How does a small protein hold on to a surface that offers both backbone groups in need of hydrogen bonds and nonpolar side chains in need of cover? That is the problem posed by the strand, helix and loops of our site, on a type II toxin-antitoxin system HicB family antitoxin from Chloroflexota.

Here is the target: MDMFVFTGLLWKEDDEYSALCPELDVASQGKTLAEARENLLEAASIHIEGSFEDGLPYARPVPSSEDPRNVFPSEALKIFKFKVNVAVKVYA

And here is the starting minibinder, 69 residues long: DELTILPNEIMTVEELERRIREVFPDEDEVRFVLEMPSGTVVDLFYKLRKDGEPPSLLDMNGEIILEFN

Predicted starting complex, target first:
Amino acid sequence: MDMFVFTGLLWKEDDEYSALCPELDVASQGKTLAEARENLLEAASIHIEGSFEDGLPYARPVPSSEDPRNVFPSEALKIFKFKVNVAVKVYA
Amino acid sequence: DELTILPNEIMTVEELERRIREVFPDEDEVRFVLEMPSGTVVDLFYKLRKDGEPPSLLDMNGEIILEFN
Repeated sequence: MDMFVFTGLLWKEDDEYSALCPELDVASQGKTLAEARENLLEAASIHIEGSFEDGLPYARPVPSSEDPRNVFPSEALKIFKFKVNVAVKVYA
Repeated sequence: DELTILPNEIMTVEELERRIREVFPDEDEVRFVLEMPSGTVVDLFYKLRKDGEPPSLLDMNGEIILEFN
């Protein structure tokens, strides 16, 4: 499992596009696929930083039976991976 | 005595722990200092995988933030 790599789902709703990151439980919308994806990346970064500020977990495993990827497979336009760029320094 | 993981590096938990053990061979818990894309710095601890327990991130109070299965 990668620590800061997540899954994005994109689909069309009415006259706009929606995106979801299941691992972070964040969603976004846009008038284009690119806009929805860009908004998802931004939402993910904000969510992770806010979770750390609040002392809350930024992500949780999603059970496959409840995973939108398994519920939405016929409606998803794209499934993609994205990374939030976090640098880590480790000390003993 | 530090290990740096660059923002553009993608690393599994298994590879991360291998690198940690190479630098800190007898440690079960290490300090993680994160730099977010915004530049915000976050101080955490990381507990390495041990028999029967998943690895985890801990806050500065020792509370589990996240477990990696």

Every structure and outcome we discuss is computed rather than measured, so real binding may differ. Each mutant is made from the working design, the best so far, and compared with it.

Does I65T improve the fit to the target? No, predicted binding is about the same. Ile65, in the binder's fifth strand, only grazes target Leu56 and Pro57. Threonine hydrogen-bonds to the backbone of target Ser51 and rests against Phe52, and binder Leu57 reaches target Phe4. But binder Phe32 and Met36 lose their contacts with target Met3 and Ile48, respectively. The gains and losses may cancel, and Ile65 stays.

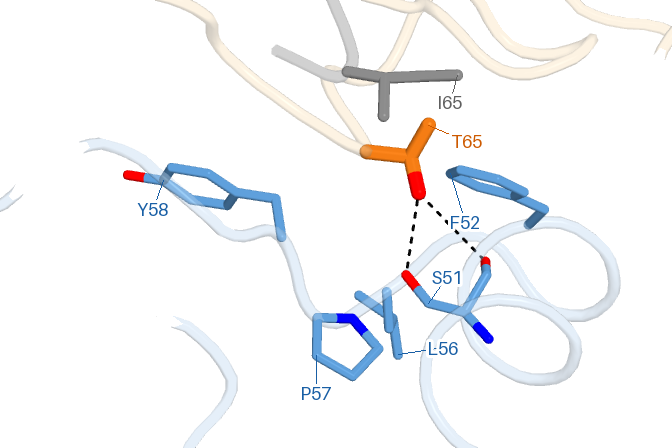
I65T near target Ser51, Phe52, Leu56 and Pro57, with the old side chain gray, the new one orange and target residues blue. These views use one predicted model apiece and draw its polar contacts as dashes; a bond that most other predictions lack is treated as absent in the text.

How would you describe the impact of D1G on binding? Positive, the prediction says. Asp1, at the binder's amino terminus, brushes target Val90 and Tyr91, while glycine makes no lasting contact. The mutation removes a negative charge and frees the backbone, but the contacts do not explain the gain. D1G enters the working design.

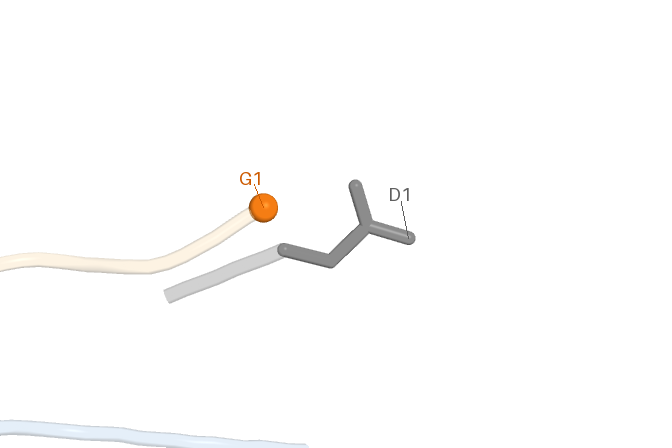
D1G, with no target residue close enough to be drawn.

Would the L44F mutant bind more weakly than the working design, or more strongly? Far more weakly, by prediction. Both leucine and phenylalanine at this third-strand position lie against Phe52 in the target's helix, but in the mutant, binder Pro37 loses touch with target Val84. Perhaps the larger, stiffer ring fits poorly and displaces nearby parts of the binder. We keep Leu44.

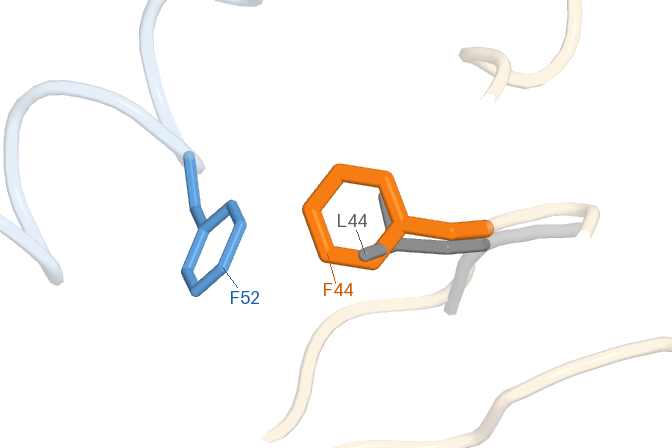
L44F beside target Phe52.

A quick check on E35F: gain, loss or wash? A predicted loss. Glu35, in the binder's second strand, makes a backbone hydrogen bond with target Ala87. Phenylalanine preserves it and adds packing against target Ala87 and Lys89, so notice that more contact need not mean a better design. A large nonpolar ring may be ill suited to this spot, and Glu35 remains.

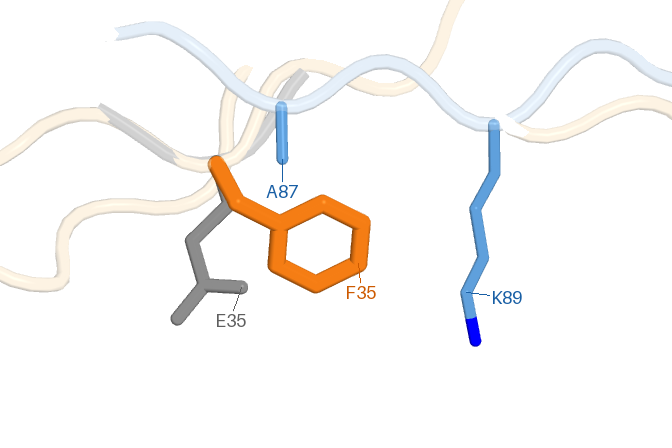
E35F beside target Ala87 and Lys89.

What would you expect L66Q to do to the strength of binding, if anything? It is predicted to strengthen it. Leu66, in the binder's fifth strand, leans on target Tyr58. Glutamine keeps that contact, extends it to target Ala59 and hydrogen-bonds to the backbone of both. Its amide probably satisfies polar groups in this loop that leucine cannot. L66Q is carried forward.

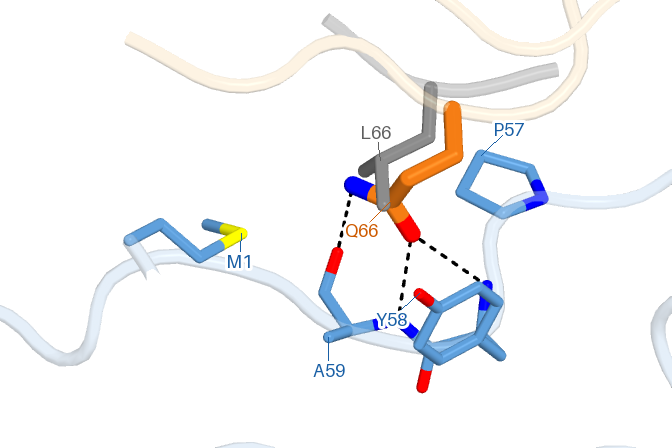
L66Q among target Met1, Pro57, Tyr58 and Ala59.

What's the verdict on E35R? Neutral, with computed binding essentially unchanged. Arginine makes the same backbone hydrogen bond to target Ala87 as glutamate. Since reversing the charge does so little, the charge here probably contributes little to the interface. The working design keeps Glu35.

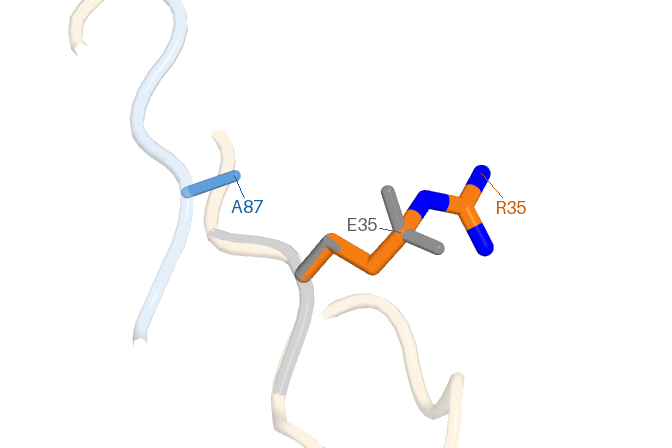
E35R beside target Ala87.

Does D51N make the binder a better match for the target? No, modelled binding stays about level. Neither aspartate nor asparagine in this binder loop holds a contact with the target, which likely explains the indifference. Asp51 stays.

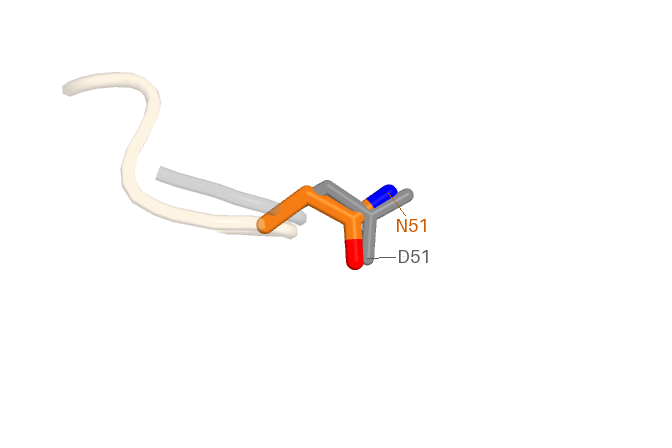
D51N, with no target residue near enough to show.

How would you describe the effect of E35Q? Negligible, according to the prediction, so Glu35 is retained. The backbone bond to target Ala87 again survives. Acidic, basic and neutral polar side chains all fare alike here, while phenylalanine fares worse. We can infer that this position works through its backbone and prefers a flexible, polar side chain.

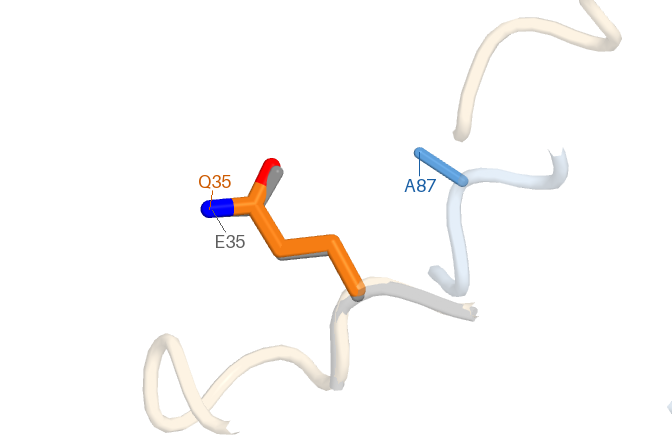
E35Q beside target Ala87.

Would L3M make binding weaker or stronger? Probably neither; the predictions are roughly equal. Like leucine, methionine in the binder's first strand pairs its backbone with target Val90 and packs against that residue. One nonpolar side chain seems to stand in for another, and the mutation is not kept.

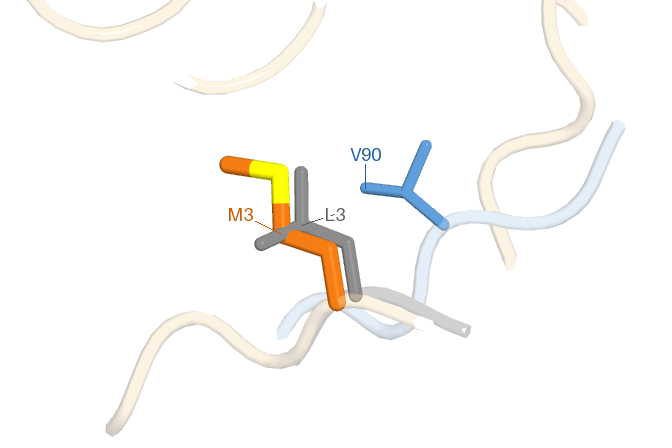
L3M beside target Val90.

And L3Q: gain, loss or wash? A predicted gain. Glutamine gives up leucine's contacts with target Val90, and instead lies against target Tyr91 and hydrogen-bonds to it. The first strand shifts register: binder Thr4 now pairs with the backbone of target Val90, and binder Glu2 with that of target Ala92. Binder Ile5 leaves target Val88 for Lys89, and binder Pro7 loses its backbone bond to target Lys83. The benefit may come from the new pairing as much as from the amide itself. L3Q joins the working design.

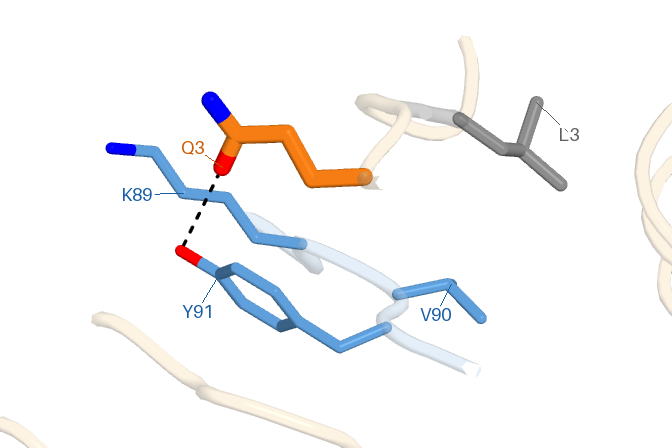
L3Q near target Lys89, Val90 and Tyr91, with the old binder laid onto the new pose.

What do you expect N8Q/L57K to do to binding? It is predicted to weaken it greatly. In the working design, the backbone of loop residue Asn8 bonds to target Lys83, and Leu57, in the fourth strand, sits against target Met3 and Phe52. The mutant cannot be placed reliably on the target, so we have no new contacts to read. A charged lysine among nonpolar neighbours is a plausible culprit, but the two mutations are not tested apart. Neither is kept.

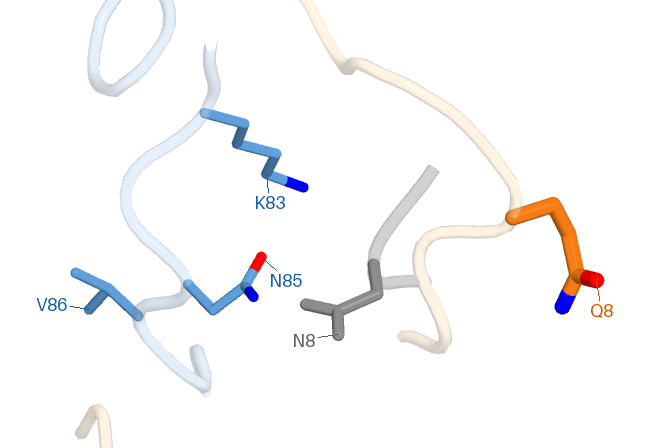
N8Q near target Lys83, Asn85 and Val86, with the mutant laid onto the earlier design's pose.

What's the verdict on F68E? Strongly unfavourable, with far weaker predicted binding. Phe68, in the binder's tail, nestles against target Met1, Asp2, Met3 and Tyr58. With glutamate, no trustworthy bound arrangement emerges. Presumably a carboxylate is a poor substitute for a ring on this largely nonpolar patch, particularly next to the target's acidic Asp2. Phe68 stays.

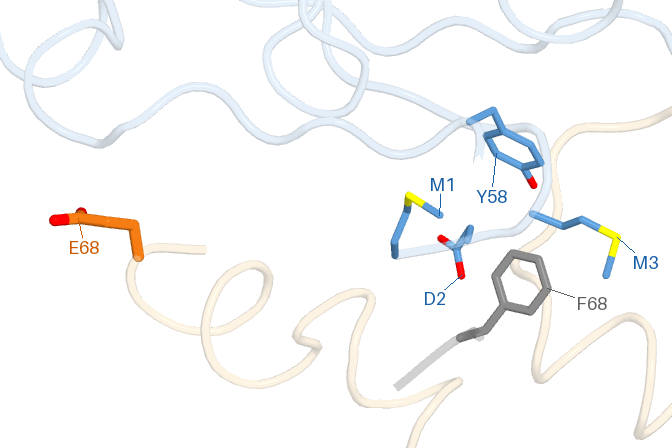
F68E near target Met1, Asp2, Met3 and Tyr58, with the mutant laid onto the earlier design's pose.

Does Q66I/F68N improve complementarity at the interface? No, modelled binding is much worse. Gln66 touches target Met1, Pro57 and Tyr58 and bonds to the backbone of Tyr58 and Ala59, whereas isoleucine merely skims Pro57. Asparagine holds none of Phe68's contacts. Elsewhere, binder Met11, Thr12 and Ile20 pick up target Met3, Met1 and Val90, respectively, but binder Phe32 and Tyr46 release target Met3, and binder Gln3 loses its bond to target Tyr91. The hold on the target's loops appears to loosen, though we cannot apportion the blame. Both mutations are dropped.

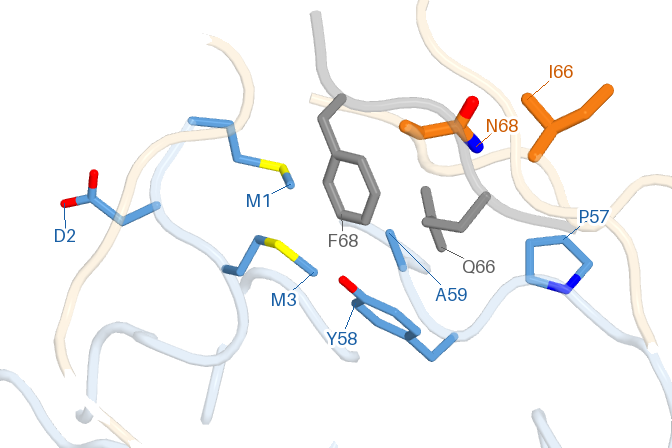
Q66I/F68N near target Met1, Asp2, Met3, Pro57, Tyr58 and Ala59.

How would you rate the impact of V30Y? Negative, as computed. Val30, in the binder's second strand, meets target Val90. Tyrosine also reaches target Ala92, and binder Ile65 gains contact with target Phe52. However, binder Phe24 comes away from target Tyr91, and binder Glu27 from target Ala92. The bulky ring may crowd out its own neighbours. We keep Val30.

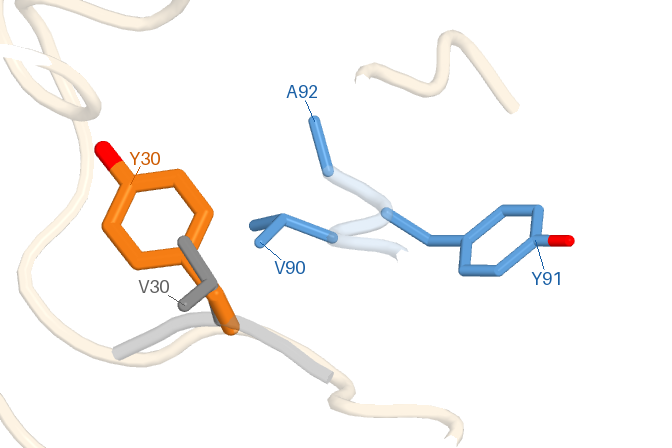
V30Y beside target Val90, Tyr91 and Ala92.

Would the Q3S/V13I mutant bind more weakly or more strongly than the working design? More strongly, by prediction. Serine lacks glutamine's hydrogen bond to target Tyr91, but still touches that residue and also meets target Lys89. In the binder's first helix, isoleucine keeps valine's backbone bond to target Asp2, while its packing moves from Asp2 to Met3, plausibly a better partner for a hydrocarbon side chain. Either mutation or both could be responsible, and both go forward.

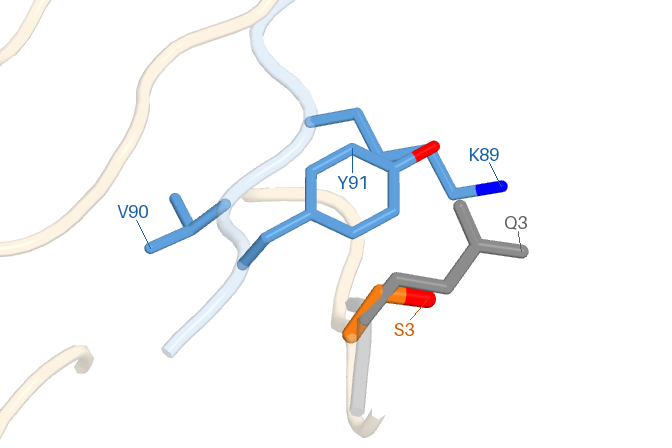
Q3S beside target Lys89, Val90 and Tyr91.

Is F24Q/F68L a gain, a loss or a wash? A loss, in the prediction. Phe24, in a binder loop, covers target Val90, Tyr91 and Ala92, while glutamine scarcely reaches Ala92. Of Phe68's target partners, leucine retains only Met3. The binder's first strand also slides: Ser3 leaves target Lys89 and Tyr91 to pair with Ala92, binder Ile5 replaces Thr4 opposite target Val90, and binder Leu6 meets target Lys89. Lost aromatic packing is a likely cause, though neither mutation is isolated. Both phenylalanines stay.

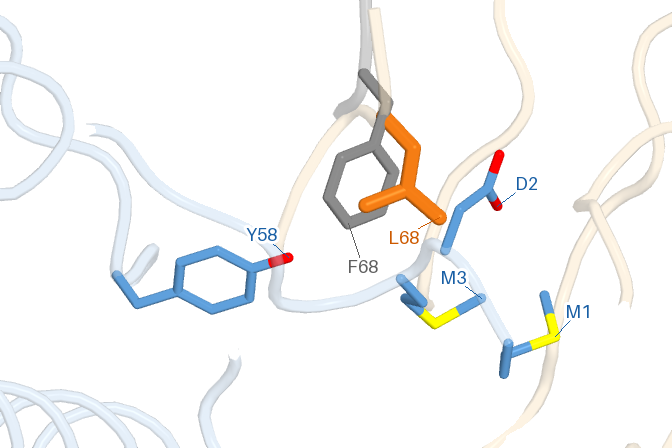
F68L near target Met1, Asp2, Met3 and Tyr58.

The best design overall is therefore D1G/L3S/V13I/L66Q, which has a confidently modelled interface and is predicted to bind far better than the start.

Its sequence is: GESTILPNEIMTIEELERRIREVFPDEDEVRFVLEMPSGTVVDLFYKLRKDGEPPSLLDMNGEIIQEFN

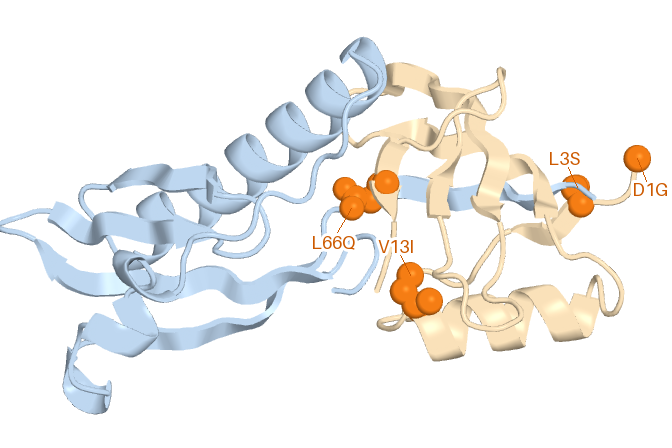
The whole final complex, with the target pale blue, the binder pale orange and side chains that differ from the start as orange spheres.

So what does this target want from a binder? The predictions favour backbone pairing along both edges of its carboxy-terminal strand. Binder Arg31, Val33 and Glu35 pair with target Tyr91, Lys89 and Ala87, while binder Glu2, Thr4 and Leu6 pair with target Ala92, Val90 and Val88. Polar side chains suit binder positions 3 and 35, and charge seems unimportant at 35.

Around that pairing, they favour nonpolar side chains of suitable size: the binder's aromatic Phe24 and compact Val30 on target Val90, its Leu44 and Leu57 on target Phe52, and its Ile13 and Phe68 on target Met3. The evidence for positions 13, 24 and 57 comes only from double mutants. They also favour an amide at binder position 66, bonding to the backbone of target Tyr58 and Ala59. Binder Phe32, Leu34 and Met36 supply further packing, and Ser38 and Thr40 hydrogen-bond to target Glu49, though no mutant tests them.

The predictions count against aromatic rings at binder positions 30, 35 and 44, against replacing Phe68, above all with an acid, and less certainly against a charge at 57.